# Reading a minibinder interface on acyloxyacyl hydrolase

The starting design is a 92-residue minibinder that lays three helices against acyloxyacyl hydrolase from Alloalcanivorax. Every structure and binding outcome here is a computational estimate, and none has been measured.

The target sequence, possibly a single domain: MGMVIRGWTGRWVLVLCALLWQGQAGAADHDLRLGARVGGGEGLDYYSLFARWPAGWLQRQVVDRWLDGDLIQAYWDASVERWEGTGPDGDDNATEVYIFGPVARVNWPSDRLYLLFGVQPSYMSHAHIDDDDMGGNLQFTSHAGLVFEVTPRLAVGLRGQHTSNSRLYKPNPGMNLGSVTVSFRF

The starting binder: GTLSILVLFALLADLNFNGPIDRPRRYAERMERTREEIERARRDGEDPSEAEARLRRLKASQRFRIAFSEALRAVAAAFFGLVGVTVARKLQ

Backbone model:
């Protein structure tokens, strides 16, 4: 681990702590979830930390109004990801990806085994990773997940995601990553 | 109104999935270059094994992308189908 403030973990611990503090202050039911992801794809290794909490306004004004509020629950989800690859010269390279946006939880087949789906704006600290030029720093990440609540507080899951710049830049190679997740609900 | 938030969400998803993606062309180009490298090594009496391993990894990455993209698009289609049905019911 590098320096707490100057390293990847230090800056992202501070950001995550700030998001957690904001979530606690705004959440009436204290339904905060923290987790980690490990995975890979397209030649990369993938690691992530995330926080997810109810999006009360989205639930009331969008989901309950226009969708099935018993089946679908809205959340905010913030994460930091680390992508690790091999550059064109054979040396390892890495980037951080910062993601925040809405996520839908679909309580099917049950409240214990359910689906997640989200489309979230994302920011890459470095737009080149592995042997790819992602075109620019601003990206969008779409994901789908399957989550199993092992206990009322502990969940495991599988996640697939696609990150691309949605025509904002050229080139636009896109990056598909899969992961396993573990999370704890406070 | 707040229905426009769902429309924006769907539009962002559509742009993300259906935007021009360079990866298939890049895989084809990398695979062709790697095949040429293998042929040169064999002509020159050099060991092609590193390039052959690279070609195998490129093929695996291409297969992963195809299967993964189809699966994720199917989930997105199912989710937006559900959204459409529920909005239609609320408008009646």
């Amino acid at each position: 681990m590098g320096m707490v403030i100057r390293g990847w973990t230090g800056r992202w611990v501070l950001v995550l702590c700030a998001l957690l503090w904001q979530g606690q202050a705004g959440a009436a039911d204290h339904d905060l979830r923290l987790g980690a992801r490990v995975g890979g794809g397209e030649g990369l290794d993938y690691y992530s930390l995330f926080a997810r909490w109810p999006a009360g306004w989205l639930q009331r004004q969008v989901v309950d109004r226009w969708l099935d509020g018993d089946l679908i629950q809205a959340y905010w989800d913030a994460s930091v990801e680390r992508w690790e690859g091999t550059g064109p010269d054979g040396d390892d390279n890495a980037t951080e990806v910062y993601i925040f946006g809405p996520v839908a939880r679909v309580n099917w087949p049950s409240d214990r085994l359910y689906l997640l789906f989200g489309v979230q704006p994302s920011y890459m600290s470095h737009a080149h990773i592995d042997d790819d030029d992602m075109g620019g720093n601003l990206q969008f990440t779409s994901h789908a997940g399957l989550v199993f609540e092992v206990t009322p507080r502990l969940a495991v899951g599988l996640r697939g995601q696609h990150t691309s710049n949605s025509r904002l830049y050229k080139p636009n190679p896109g990056m598909n990553l899969g992961s396993v997740t573990v999370s704890f609900r406070f | 109104g707040t229905l426009s938030i769902l429309v924006l969400f769907a539009l962002l998803a559509d742009l993300n999935f259906n935007g021009p993606i360079d990866r298939p062309r890049r895989y084809a180009e990398r695979m062709e270059r790697t095949r040429e490298e293998i042929e040169r090594a064999r002509r020159d009496g050099e060991d092609p094994s590193e390039a052959e391993a690279r070609l195998r990894r490129l093929k695996a990455s291409q297969r992963f992308r195809i299967a993964f993209s189809e699966a994720l698009r199917a989930v997105a289609a199912a989710f937006f189908g559900l959204v459409g049905v529920t909005v239609a019911r609320k408008l009646q």

Binder helices 1 and 3 cover a largely hydrophobic surface, running from the target's strands around F117 and A144 to a helical patch around W66 and L67. Late in helix 1, binder N16 meets a cluster of target serines. The following loop and helix 2 run beside the target loop containing N172 and P173, while binder arginines pair with the target's acidic E42, D131 and D132.

Each round mutates the incumbent, the best design so far, and is judged against it.

## Round 1: D22M

D22M, at the start of binder helix 2, is predicted to impair binding severely. The aspartate rests against target P171 and N172 and hydrogen-bonds to the N172 backbone. Methionine is longer and cannot replace that polar side-chain interaction, a plausible cause, though the variant has no reliable pose to inspect. The starting design stays.

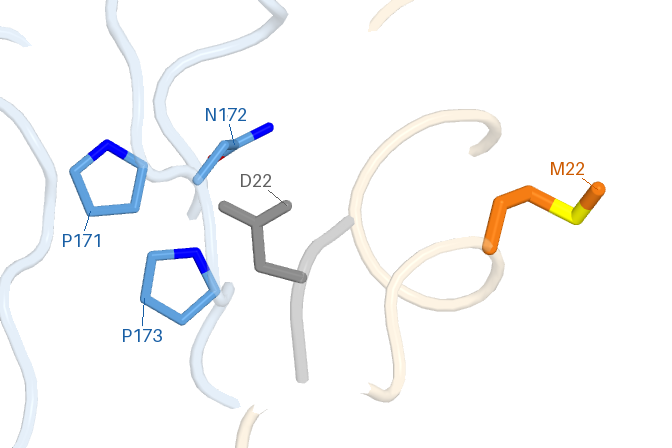
D22M is overlaid on the earlier pose near target P171, N172 and P173, with the old side chain gray, the new one orange and target residues blue. Each close-up shows one of several predicted models, with close polar atoms joined by dashes; the text goes by what most predictions agree on, which may be fewer bonds.

## Round 2: N16I

In binder helix 1, N16I is also predicted to impair binding sharply. Asparagine lies against target F140 and hydrogen-bonds to its backbone and to S142, S164 and S166. An amide can both donate and accept hydrogen bonds, whereas isoleucine's side chain does neither. That may be why this variant cannot be placed with confidence.

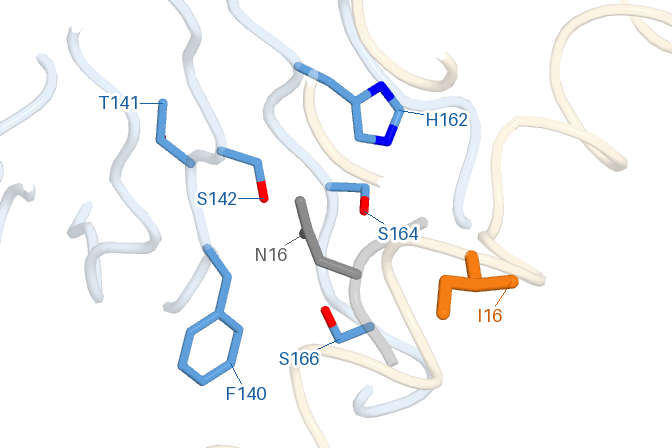
N16I is overlaid on the earlier pose among target F140, S142, S164 and S166.

## Round 3: N16H

N16H puts histidine at the same binder position and is predicted to impair binding greatly. Again the pose is uncertain. Histidine can form hydrogen bonds, so polarity alone seems insufficient: the target's serine cluster probably needs the size and geometry of asparagine.

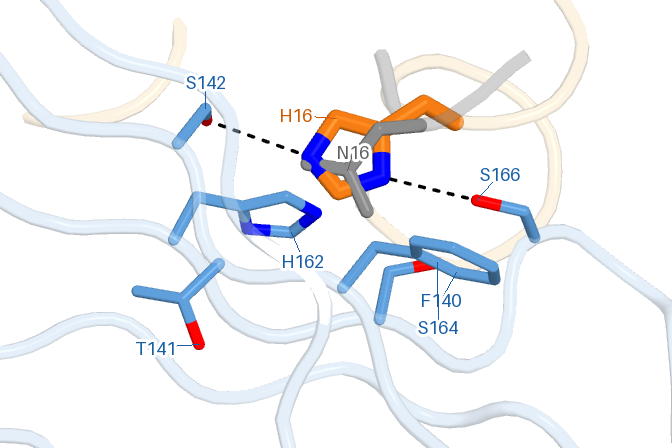
N16H is shown with target F140, S142, H162, S164 and S166.

## Round 4: A76S

The helix 3 mutation A76S is predicted to impair binding. The binder's alanine sits against target F117, while serine makes no consistent contact, and binder L82 also loses target I72. A hydroxyl is likely a poor trade beside an aromatic ring, where it has no obvious hydrogen-bond partner. Alanine stays.

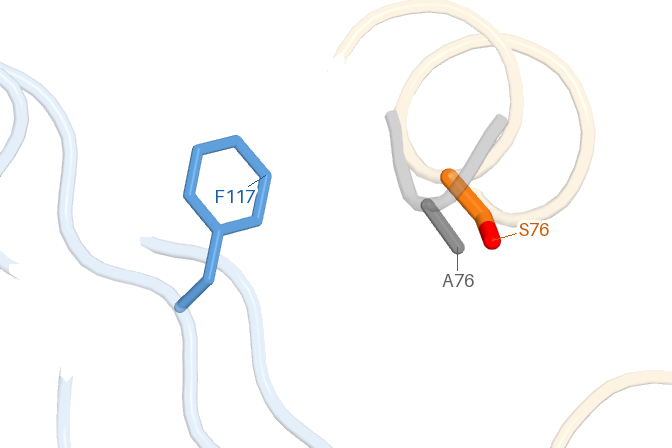
A76S is shown beside target F117.

## Round 5: T86L

Near the end of binder helix 3, T86L is predicted to improve binding and becomes part of the incumbent. Threonine touches only target L67, whereas leucine reaches both L67 and D68. The longer side chain plausibly covers this edge of the site better.

Elsewhere the changes are mixed. Binder T2 gains target W57, but binder L6, R30 and L82 give up contacts with target W66, the D131 backbone and I72, respectively.

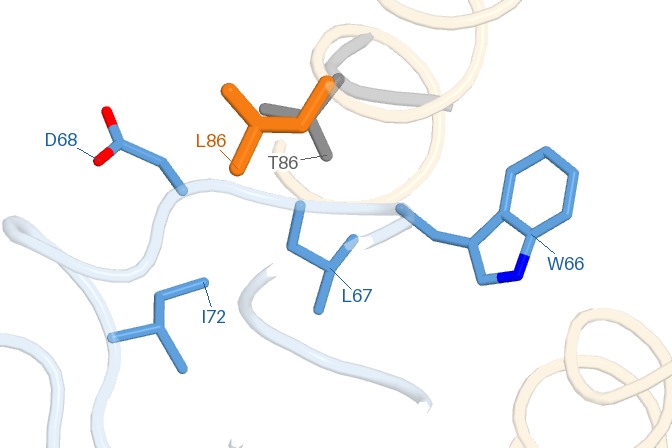
T86L is shown with target W66, L67, D68 and I72.

## Round 6: I21L/D22T

I21L/D22T, where the binder's loop enters helix 2, is predicted to impair binding heavily. In the incumbent's model, I21 only grazes target H162, N172 and P173, and D22 just brushes P173. Such light contacts do not explain the loss, and the variant gives no trustworthy pose. Round 1 casts suspicion on replacing D22, but either mutation could contribute.

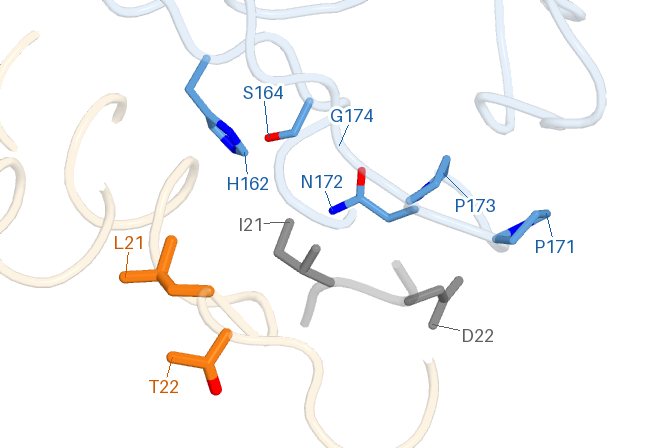
I21L/D22T is overlaid on the earlier pose near target H162, N172 and P173.

## Round 7: N16L/Y27R

Pairing mutations in helices 1 and 2, N16L/Y27R is predicted to impair binding drastically, and no dependable pose emerges. Leucine cannot reproduce the side-chain hydrogen bonds from binder N16 to the target serines. Y27R also removes a tyrosine that hydrogen-bonds to target E42. The earlier N16 variants suggest that N16L could be enough, leaving the effect of Y27R unknown.

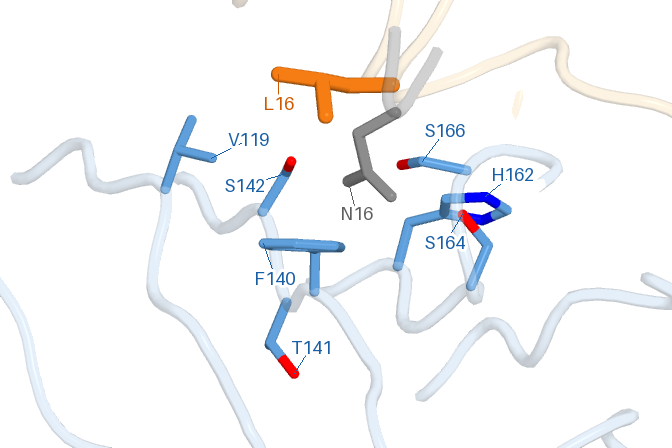
N16L is shown with target F140, S142, S164 and S166.

## Round 8: F17W

F17W enlarges an aromatic side chain in binder helix 1 and is predicted to impair binding strongly. Both rings contact target S142, and binder N16 even adds a backbone hydrogen bond to target S166. However, binder F9, L72 and V83 lose their respective contacts with target G118, H162 and L67. Those scattered losses suggest that tryptophan's bulk disturbs how the helices sit.

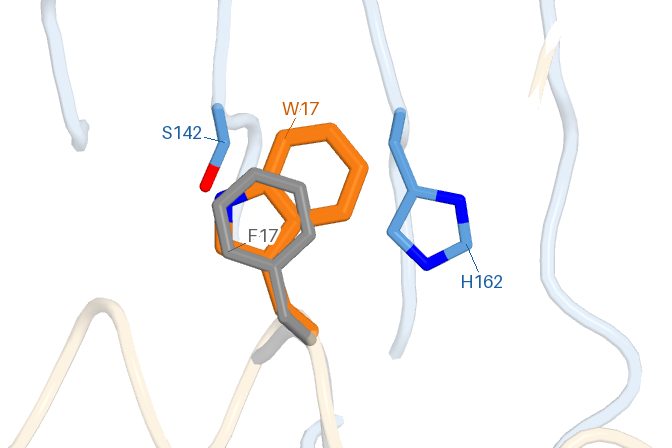
F17W is shown beside target S142 and H162.

## Round 9: F68M

In binder helix 3, F68M is predicted to improve binding, and it is carried forward. Phenylalanine spans target G160, Q161, N176, L177 and G178, while methionine keeps just G160 and N176. Meanwhile, binder F64 gains target G41 and N176, and binder R26 adds a salt bridge to target E42. A flexible side chain may let its neighbors settle against the strands, even though it touches less itself.

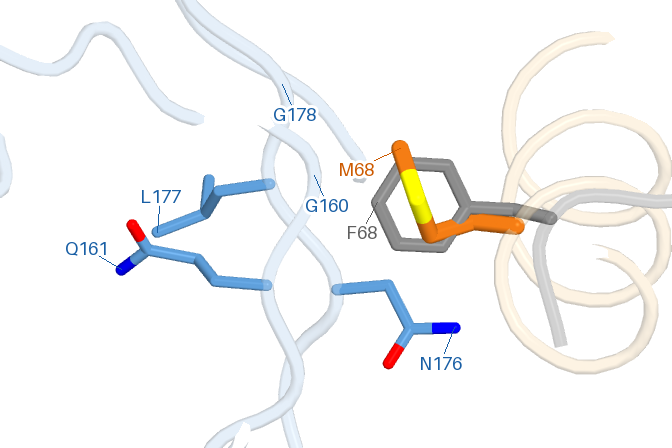
F68M is shown with target G160, Q161, N176, L177 and G178.

## Round 10: F17L/R26I

Together, F17L/R26I in helices 1 and 2 are predicted to improve binding, giving a new incumbent. Leucine retains phenylalanine's contacts with target S142 and H162 using less bulk. Isoleucine exchanges arginine's salt bridges to target E42 and D132 for nonpolar contact with P173.

Nearby, binder N16 gains a hydrogen bond to the target S142 backbone, and binder I21 settles against target H162. Target E42 gains a salt bridge from binder R23 and loses one from binder R65. Neither mutation is tested alone, so the credit belongs to the pair.

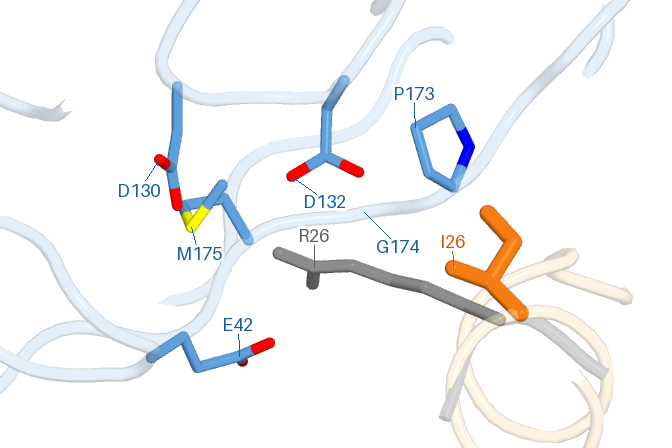
R26I is shown with target E42, D132 and P173.

## Round 11: R30K

R30K, in binder helix 2, is predicted to leave binding about the same. Arginine forms a salt bridge with target D132 and a hydrogen bond to the D131 backbone, while lysine forms salt bridges with both aspartates. Either positive side chain appears to suit this acidic loop, and the incumbent keeps arginine.

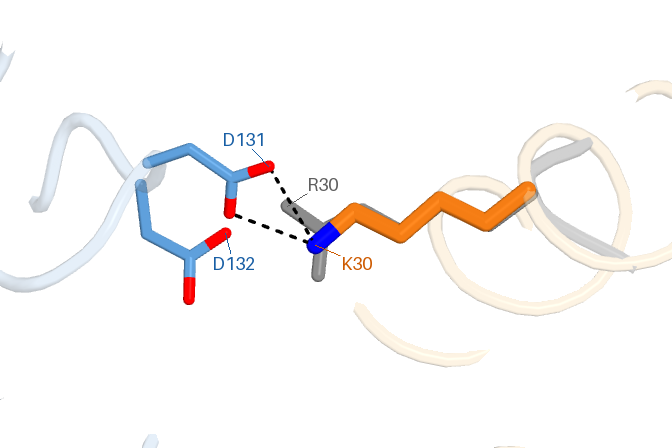
R30K is shown beside target D131 and D132.

## Round 12: L86Q

With L86Q in helix 3, predicted binding is essentially unchanged. Glutamine preserves leucine's contacts with target L67 and D68 and adds a hydrogen bond to the D68 backbone, while neighboring contacts show both gains and losses. Reach may therefore matter more than hydrophobicity at this binder position. Leucine remains.

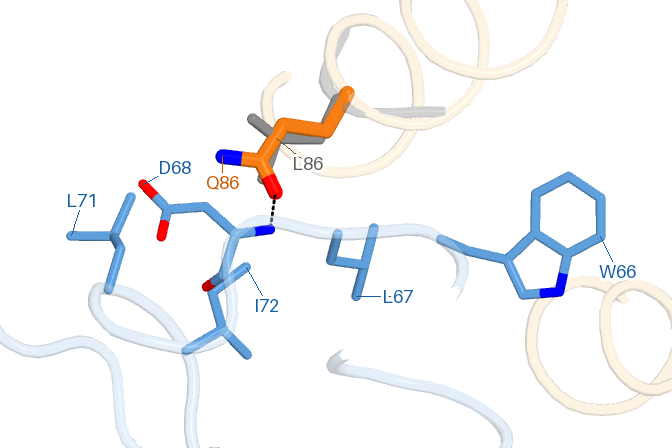
L86Q is shown with target W66, L67, D68, L71 and I72.

## Round 13: D22I/L86H

D22I/L86H changes helices 2 and 3 and is predicted to impair binding severely. Histidine still contacts target L67 and D68. Isoleucine, however, loses the aspartate's hydrogen bonds to target N172 and finds no lasting partner. The adjacent binder loop also lets go, with P20 losing target R167 and N172, and I21 losing target H162.

New polar contacts from binder R65 evidently do not compensate. The pattern points toward D22I, although a cost from L86H cannot be excluded.

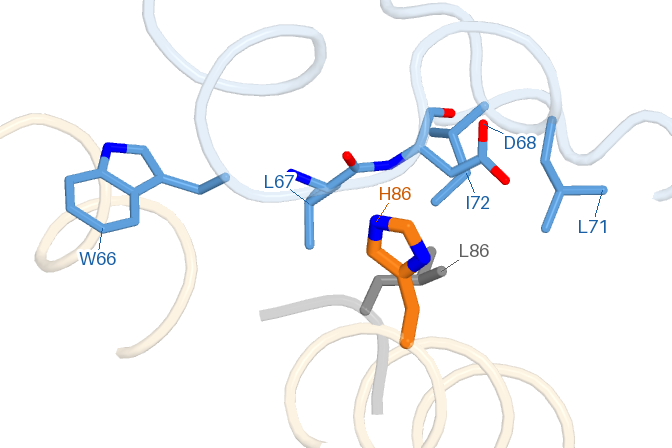
L86H is shown with target W66, L67, D68, L71 and I72.

## Round 14: L17S

Back in helix 1, L17S is predicted to impair binding. Serine hydrogen-bonds to target S142 but gives up leucine's packing against S142 and H162. Although binder L15 picks up target S166, the result suggests that a small polar residue leaves too much space unfilled here.

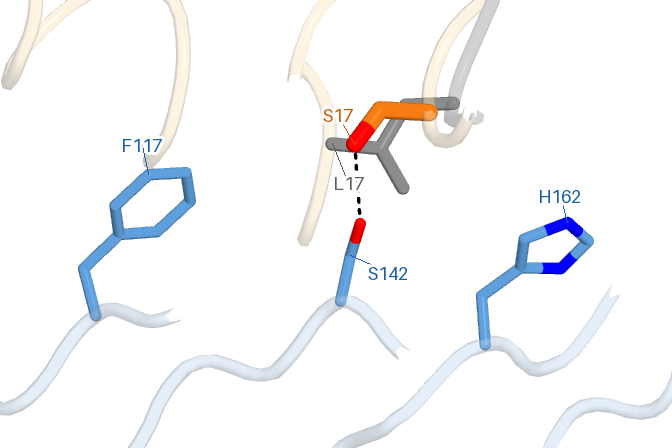
L17S is shown with target F117, S142 and H162.

## Round 15: L3Y/L17Y

Placing tyrosines at both ends of helix 1, L3Y/L17Y is predicted to impair binding. Binder Y3 keeps leucine's contact with target W66. Binder Y17 retains target S142, loses H162, and gains F117 plus a hydrogen bond to the H143 backbone. These contacts do not clearly explain the decline. Excess bulk at position 17 would agree with round 8, but L3Y may share the blame.

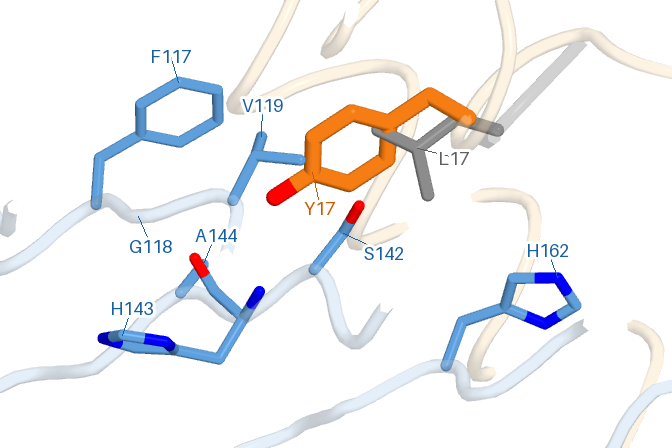
L17Y is shown with target F117, S142, H143 and H162.

## Round 16: R30K/L86Q

Combining R30K/L86Q is predicted to make little difference to binding. As in the single mutants, the lysine pairs with target D131 and D132, and the glutamine lies against target L67 and D68 with a hydrogen bond to the latter's backbone. The two neutral changes reveal no joint benefit, so the incumbent stands.

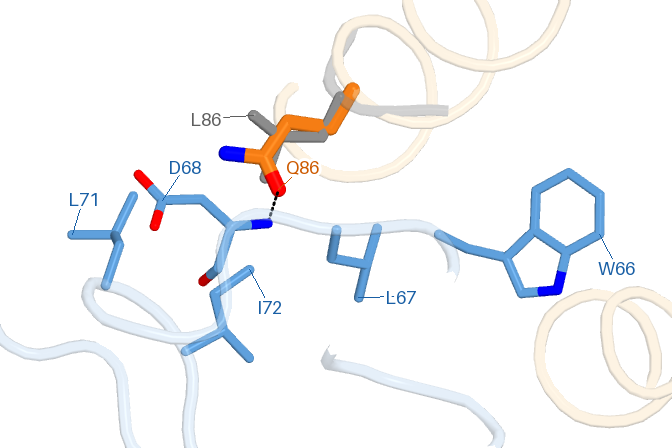
L86Q is shown near target L67, D68 and their neighbors.

## Round 17: F9Y

F9Y, midway along binder helix 1, leaves predicted binding roughly level. Phenylalanine contacts target P102, F117, G118 and V119. Tyrosine loses F117 but keeps the others and hydrogen-bonds to the backbones of P102 and V119. Those bonds may just offset the lost packing and the cost of burying a hydroxyl. Phenylalanine is retained.

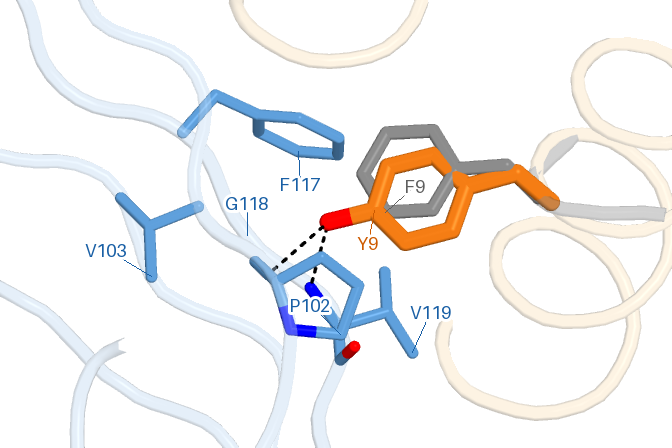
F9Y is shown with target P102, F117, G118 and V119.

## The final design

The best design overall is the incumbent from round 10, carrying F17L/R26I/F68M/T86L. It is predicted to bind far better than the start, and its interface is modelled with confidence.

Its sequence: GTLSILVLFALLADLNLNGPIDRPRIYAERMERTREEIERARRDGEDPSEAEARLRRLKASQRFRIAMSEALRAVAAAFFGLVGVLVARKLQ

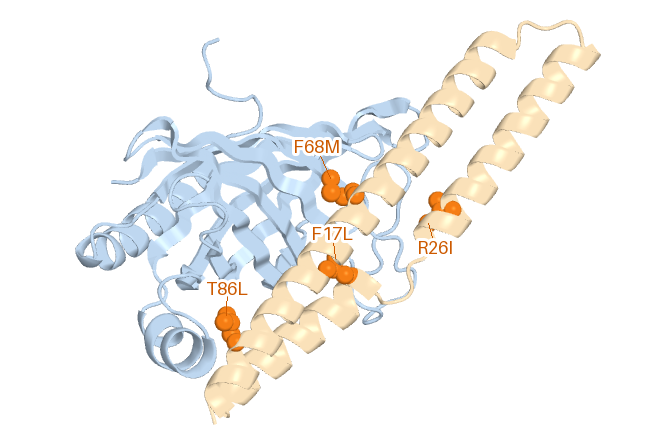
The final complex shows the target in pale blue and the binder in pale orange, with side chains that differ from the start as orange spheres.

## What this target wants

The predictions favor two precise polar anchors on the binder: asparagine at 16 for target S142, S164 and S166, and aspartate at 22 for the target N172 backbone. Every variant that replaces either, alone or in a pair, is predicted to bind much worse.

Around these anchors, the models favor nonpolar side chains of suitable size. Leucine serves at binder position 17, where tryptophan appears too large and serine too small. Methionine is preferred to phenylalanine at 68, and alanine to serine at 76, facing target F117. Isoleucine at binder position 26 sits against target P173, though its support comes only in combination with L17.

Other binder positions allow a choice: phenylalanine or tyrosine at 9, arginine or lysine at 30, and leucine or glutamine at 86, both long enough to reach target D68. The predictions argue against disturbing the anchors, crowding position 17, or assuming that an added hydrogen bond will repay lost packing.